Side-chain replacements in a nanobody designed against a nodulation protein

The target was a nodulation protein from the Sinorhizobium/Ensifer group.

Target sequence: MALPQYRKQLLSLKSPQLDDLFEAYALVAEALETLNMQVPEQPERLAEYRDICASIQTEVLSLLRECNGA

Starting nanobody, numbered sequentially rather than by an antibody scheme: EVQLVESGGGLVQPGGSLRLSCAASGFPFKYYDMSWVRQAPGKGLEWIGRITSSGSTSYNPSLESLVTISRDNSKNTLYLQMNSLRAEDTATYYCARDSIYSSDDGIDGLDYWGQGTTVTVSS

Structure prediction before any mutation:
């Protein structure tokens, strides 16, 4: 997942909002791993959690651009 | 810090309806699945239902015809609509945040709970 590569940068910014988003991302990513291993498959739930993961990533990257690009 | 504050409880007559609210703060509410749980006096916890971040719902089959869960992500608020209330629906009602997005229905994955709001169904 793309967000783990930004973990150090997130921690150095000391942003509670970013910390909260990272926590949510970690939980959704874990849920995706679990769902991918389940039988029977649940494609609607997989798609939903992938969308959530993408939305969190977009929000985190937007916040990081604001911090860097000021 | 995560806060969940239920409201809207009170006394209602049998056959009546009631809408409970849960105000959420301290976390990005729109990305979390949420649940309602109740506990009747002297009884164990009973899971009512769950709503995903996108609005998909699942319910305890024994309660499905009586309850509707909804959310308003712009207001960070979770709702429980209850209809055709009976004396056995007398309970403290809790909202809770789900820490396990892929978990099956139930209470095992609920990591933060509100203080509860009490509903009394009595004539």
């Amino acid at each position: 997942m793309a967000l783990p590569q930004y973990r150090k940068q997130l921690l150095s910014l000391k942003s509670p909002q970013l910390d909260d988003l990272f926590e949510a991302y970690a939980l959704v990513a874990e849920a995706l791993e679990t769902l991918n291993m389940q039988v029977p498959e649940q494609p609607e739930r997989l798609a939903e959690y992938r969308d959530i993961c993408a939305s969190i990533q977009t929000e985190v990257l937007s916040l990081l651009r604001e911090c860097n690009g000021a | 810090e995560v806060q969940l504050v239920e409201s809207g409880g009170g006394l209602v007559q049998p056959g009546g309806s009631l809408r409970l609210s849960c105000a959420a703060s301290g976390f990005p509410f729109k990305y979390y699945d949420m649940s309602w749980v109740r506990q009747a006096p002297g009884k164990g916890l009973e899971w009512i239902g769950r709503i995903t971040s996108s609005g998909s719902t699942s319910y305890n089959p024994s309660l499905e015809s009586l309850v509707t869960i909804s959310r308003d992500n712009s207001k960070n608020t979770l709702y429980l609509q209850m209809n055709s209330l009976r004396a056995e629906d007398t309970a403290t009602y809790y909202c809770a945040r789900d820490s396990i997005y892929s978990s099956d229905d139930g209470i095992d994955g609920l990591d933060y709970w509100g203080q509860g709001t009490t509903v009394t169904v009595s004539s």

All structures and binding outcomes described here were computed, and none was measured.

When the replacements Tyr31 to Gly and Tyr101 to Met were introduced into the binder, predicted binding weakened greatly. Tyr31, in CDR1, had packed against target Leu21, Ile52, Ser55 and Ile56 and hydrogen-bonded to Glu59, while Tyr101, in CDR3, had rested on target Ala31 and Tyr49. Without these rings the mutant could not be placed reliably, and the starting design remained the running best.

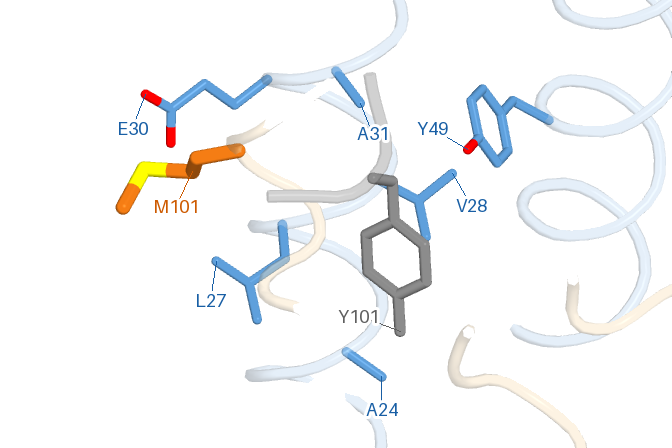
Tyr101 to Met, overlaid on the earlier pose, with the old side chain gray, the new one orange and target residues, including Ala31 and Tyr49, blue. The close-ups each come from a single predicted structure, whose polar contacts are dashed; the text follows the consensus of the predictions, so the two can differ.

The binder was next modified through Asp33 to Tyr, and its predicted affinity rose. This CDR1 position exchanged a hydrogen bond to target Tyr49 for one to Glu48 and now packed against both residues. A large, neutral ring with a hydroxyl probably suited this partly acidic surface better than a short carboxylate. The mutant became the running best.

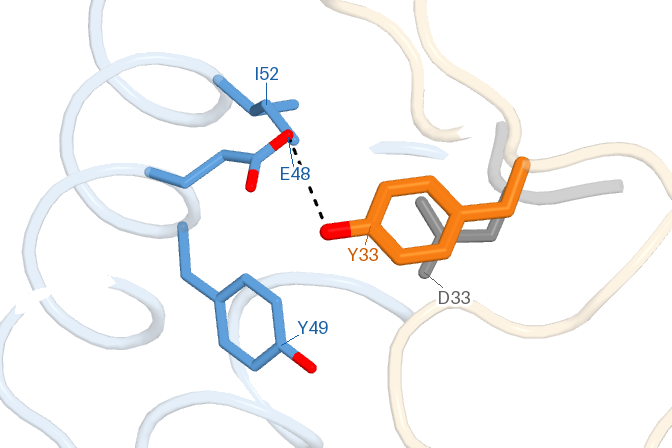
Asp33 to Tyr beside target Glu48, Tyr49 and Ile52.

Checked in silico, Tyr33 to Asp with Asp98 to Ile looked like a severe downgrade. The reversion removed the ring lying on target Glu48 and Tyr49, and no dependable pose emerged. Because the starting design had accommodated Asp33, Ile98 in CDR3 may have added to the damage, although Asp98 had made no stable target contact.

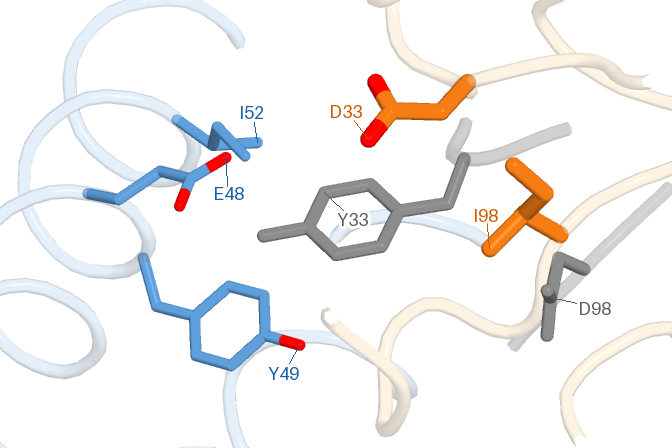
Tyr33 to Asp and Asp98 to Ile, with target Glu48 and Tyr49.

Predicted affinity after Ser103 to Pro was essentially unchanged. The CDR3 serine had no consistent contact, and proline only grazed target Gln38 and Arg45, apparently too lightly to matter. The running best kept its serine.

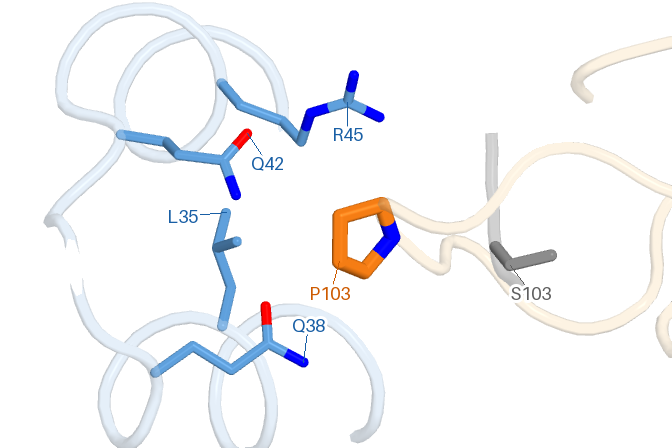
Ser103 to Pro near target Gln38 and Arg45, with the old binder overlaid on the new pose.

With Phe29 to Leu and Tyr32 to Leu in place, the binder was expected to bind less well. Neither residue at position 29 engaged the target steadily. Tyr32 had covered target Ala24 and Leu27, whereas leucine reached only Leu27, and binder Pro28 shifted from target Leu21 to Ala24. Smaller side chains may have reshaped CDR1, and new contacts elsewhere, including a hydrogen bond from binder Ser53 to target Glu48, did not compensate.

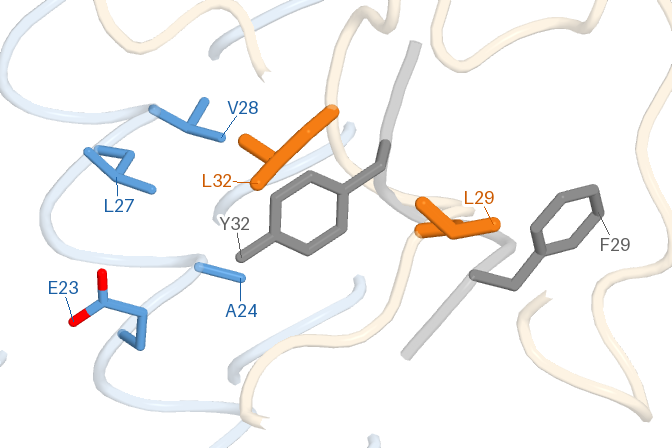
Phe29 to Leu and Tyr32 to Leu, with target Ala24 and Leu27.

The prediction for Pro28 to Met with Ile100 to Asp was that binding went down. Methionine preserved the packing on target Asp20 and Leu21. In CDR3, Ile100 had lain against target Val28, but aspartate merely brushed Tyr49. A charge at this hydrophobic patch was a likely cost, though it was not tested alone.

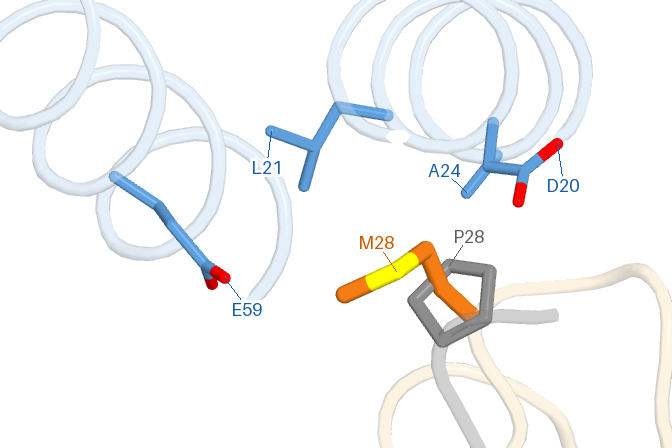
Pro28 to Met beside target Asp20 and Leu21.

Introducing Tyr33 to Thr and Ser54 to Gly weakened modelled binding. Threonine lost the ring's contacts with target Glu48 and Tyr49, and glycine removed a CDR2 hydrogen bond to Glu48. Both replacements thus loosened the hold on the same glutamate, and their effects could not be separated.

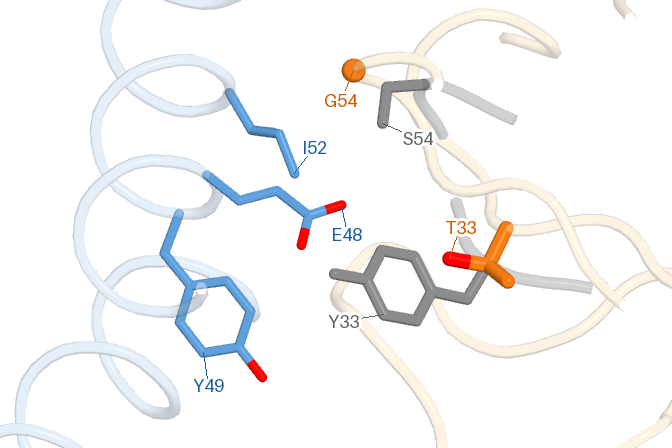
Tyr33 to Thr and Ser54 to Gly, with target Glu48 and Tyr49.

Modified through Gly26 to Trp and Tyr33 to Lys, the binder fell sharply in predicted affinity. Gly26 had only skimmed target Asp20, while Tyr33 had held Glu48 and Tyr49. Lysine could in principle have paired with the glutamate, but no reliable complex was obtained. The lost ring, the bulky tryptophan or both may have been responsible.

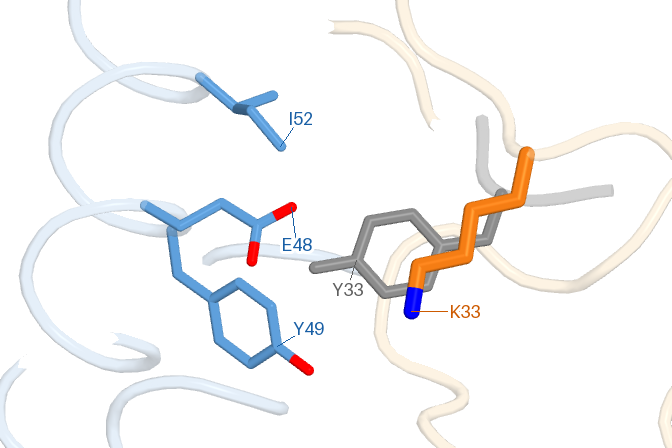
Tyr33 to Lys near target Glu48 and Tyr49.

Tested computationally on its own, Tyr33 to Val looked like a downgrade. Valine made no lasting target contact, and binder Tyr31 and Tyr32 lost their packing on target Ile52 and Ala24, respectively. This suggested that hydrophobicity alone was insufficient at position 33, where tyrosine supplied both reach and a hydrogen bond to target Glu48.

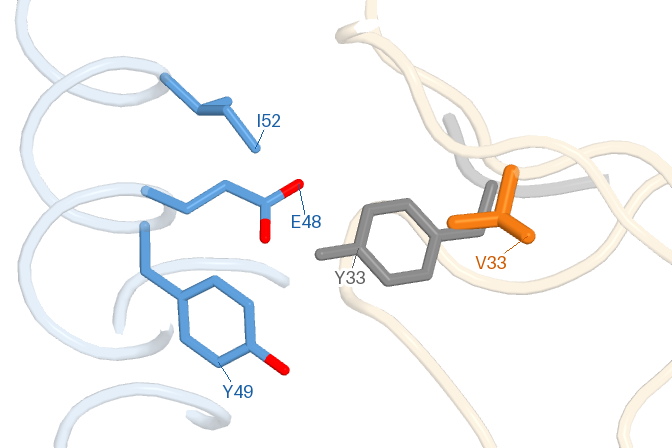
Tyr33 to Val near target Glu48, Tyr49 and Ile52.

Computed affinity after Tyr32 to Pro and Thr52 to Pro was greatly reduced. Tyr32 had rested on target Ala24 and Leu27, and Thr52 in CDR2 had hydrogen-bonded to target Glu48. The mutant had no convincing pose. Proline restricts the backbone and lacks an amide hydrogen, so either loop may also have been distorted.

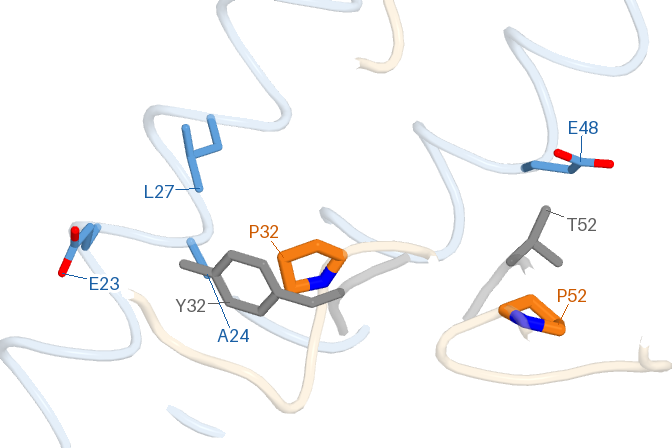
Tyr32 to Pro and Thr52 to Pro, with target Ala24, Leu27 and Glu48.

With Ser54 to Thr in place, the binder was predicted to bind about as well as before. Its hydrogen bond to target Glu48 gave way to a glancing contact, while binder Tyr31 gained packing on target Glu59. That bond therefore seemed dispensable, but the replacement was not carried forward.

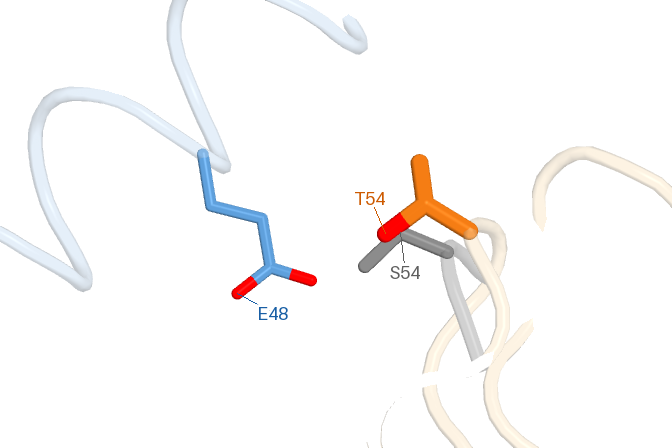
Ser54 to Thr beside target Glu48.

For Tyr31 to Gln with Tyr32 to Ile, the computed verdict was a steep drop in binding. The two rings had covered a largely hydrophobic helical surface, including target Leu21, Ala24, Leu27, Ile52 and Ile56. Glutamine can hydrogen-bond and isoleucine can pack, but neither offers a broad aromatic face, which may explain why the mutant found no secure placement.

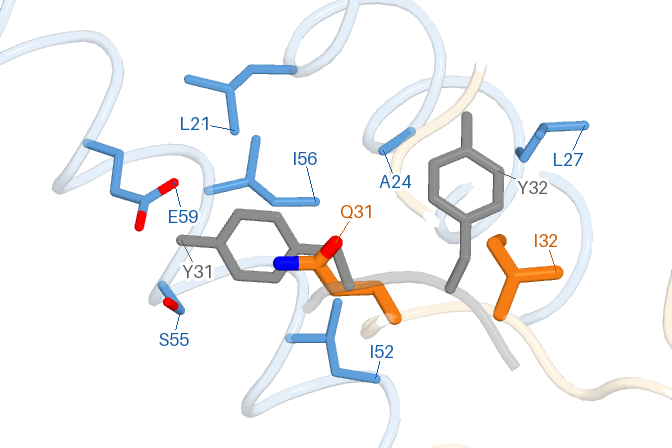
Tyr31 to Gln and Tyr32 to Ile, with target Leu21, Ala24, Leu27 and Glu59.

When Tyr31 to His and Tyr32 to Leu were introduced, predicted binding again weakened greatly. No trustworthy pose was found. Histidine kept a ring, but was perhaps too short to reproduce tyrosine's hydrogen bonds to target Glu59 and the Ser55 backbone. Leu32 may also have contributed.

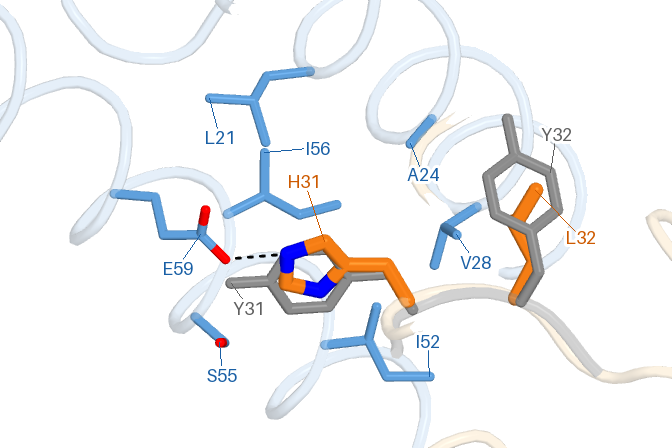
Tyr31 to His and Tyr32 to Leu, with target Ala24, Ser55, Ile56 and Glu59.

The binder was then altered through Ile100 to Met and Tyr101 to Ile, and its modelled affinity rose. Met100 kept the contact with target Val28, added packing on Tyr49 and formed a backbone hydrogen bond to that tyrosine. Ile101 only just reached target Ala31, on which Tyr101 had packed. The longer methionine may have outweighed that loss, though neither replacement was isolated. Both entered the running best.

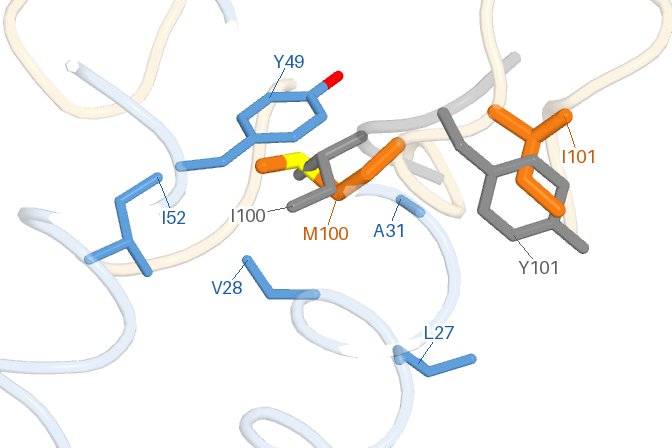
Ile100 to Met and Tyr101 to Ile, with target Val28, Ala31 and Tyr49.

Examined in silico, Tyr32 to Phe with Met100 to Trp looked like an upgrade. Phenylalanine still covered target Ala24 and Leu27, suggesting that the hydroxyl was unnecessary there. Tryptophan retained methionine's contacts and extended to target Leu27, its broad indole plausibly covering more of the hydrophobic patch. Both replacements were carried forward.

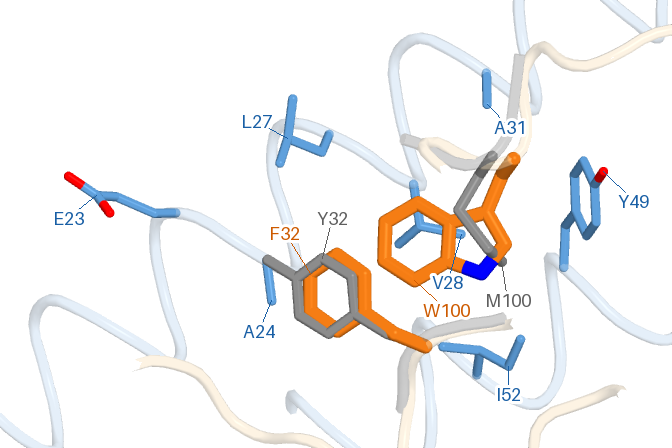
Tyr32 to Phe and Met100 to Trp, with target Ala24, Leu27, Val28 and Tyr49.

Predicted affinity after Asp98 to Pro and Ser103 to Pro was improved. Position 98 still made no stable contact, but Pro103 now packed against target Arg45, which also formed a salt bridge with binder Asp104. Binder Trp100 and Ile101 gained packing on target Ile52 and Thr34, respectively. The prolines may have stiffened CDR3 in a favorable shape. Since Pro103 alone had been neutral, the gain probably depended on Pro98 or on the intervening replacements. This mutant became the running best.

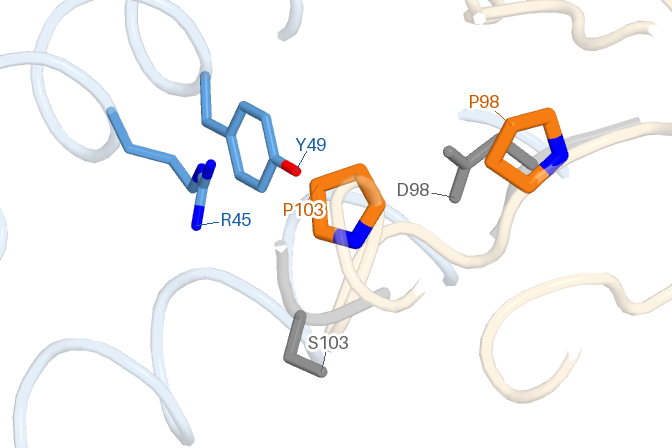
Asp98 to Pro and Ser103 to Pro, with target Arg45 and Tyr49 and the old binder overlaid on the new pose.

With Tyr31 to Leu and Asp104 to Glu in place, the binder was expected to bind far less well. Its position on the target became uncertain. Leucine could not supply tyrosine's hydrogen bonds to target Ser55 and Glu59, while glutamate kept the charge that had paired with target Arg45 but lengthened the side chain. The first change was chemically larger, but either could have mattered.

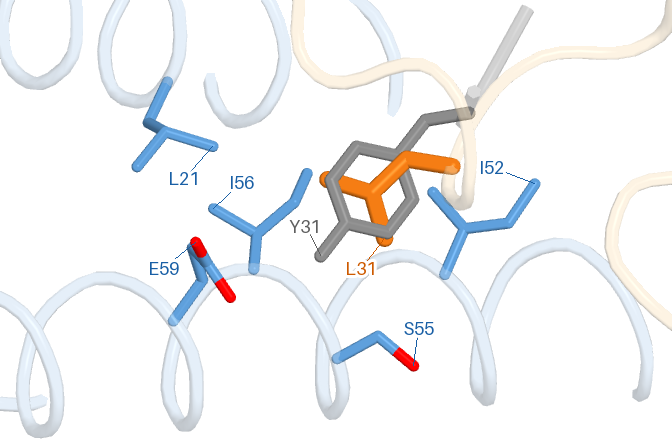
Tyr31 to Leu near target Leu21, Ser55, Ile56 and Glu59.

The prediction for Tyr33 to Asn with Pro103 to Asn was that binding went down sharply. Asn33 scarcely reached target Glu48, losing the hydrogen bond and packing, and Asn103 gave up the contact with target Arg45. The small polar amides apparently could not replace the packing surfaces of the two rings.

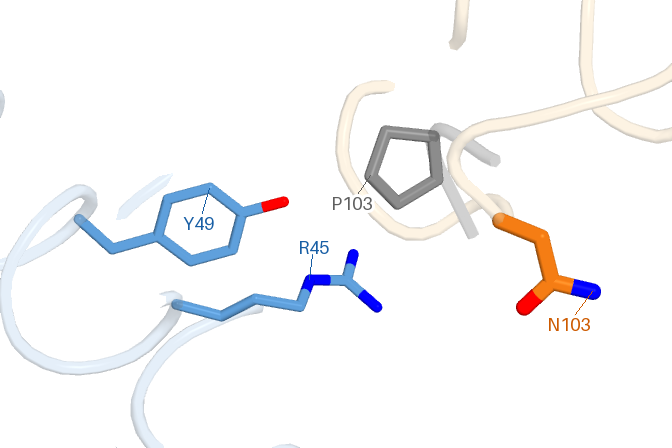
Pro103 to Asn near target Arg45 and Tyr49.

Introducing Tyr33 to Asp and Ile101 to Tyr weakened computed binding. Asp33 placed a negative charge near target Glu48, where tyrosine had hydrogen-bonded. Tyr101 packed on target Ala31 and Thr34 as isoleucine had, while target Arg45 lost its contact with binder Pro103 and gained a backbone hydrogen bond with binder Ser102. Repulsion and lost packing at position 33 offered a plausible explanation, and the running best was retained.

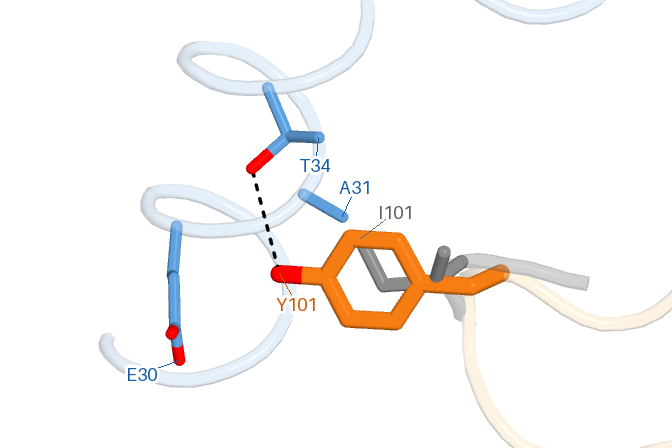
Ile101 to Tyr beside target Glu30, Ala31 and Thr34.

The best design overall carried Tyr32 to Phe, Asp33 to Tyr, Asp98 to Pro, Ile100 to Trp, Tyr101 to Ile and Ser103 to Pro. It was predicted to bind far better than the starting nanobody, with a confidently modelled interface.

Final sequence: EVQLVESGGGLVQPGGSLRLSCAASGFPFKYFYMSWVRQAPGKGLEWIGRITSSGSTSYNPSLESLVTISRDNSKNTLYLQMNSLRAEDTATYYCARPSWISPDDGIDGLDYWGQGTTVTVSS

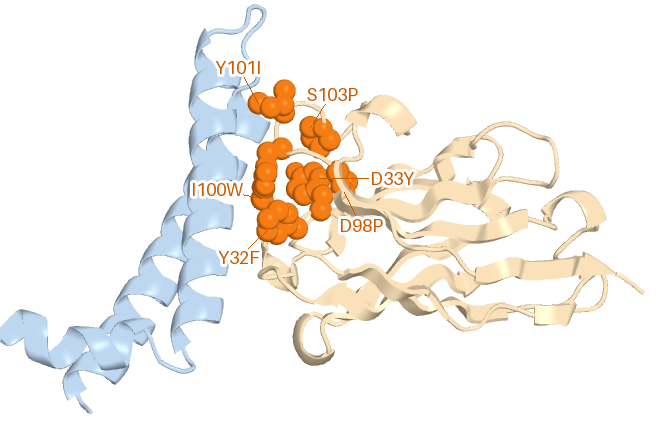
The final complex, with the target pale blue, the binder pale orange and side chains that differ from the start as orange spheres.

Overall, the predictions favored aromatic side chains from CDR1 and CDR3 laid across the target's helices. In CDR1 they favored Tyr31, packed on target Leu21, Ile52 and Ile56 and hydrogen-bonded to Ser55 and Glu59, an aromatic ring at position 32 over target Ala24, and Tyr33 against target Glu48. Binder Pro28 added packing on target Asp20, Leu21 and Ala24. In CDR3 they favored a large hydrophobe, Trp100, spanning target Leu27, Val28, Ala31, Tyr49 and Ile52, accompanied by Ile101 on target Ala31 and Thr34 and by prolines at binder positions 98 and 103. Salt bridges from binder Lys30 to target Glu59 and from binder Asp104 to target Arg45 completed the interface. The predictions disfavored every mutant that gave up Tyr31, Tyr33 or the aromatic ring at position 32, as well as the one with aspartate at position 100, although most of that evidence came from paired replacements.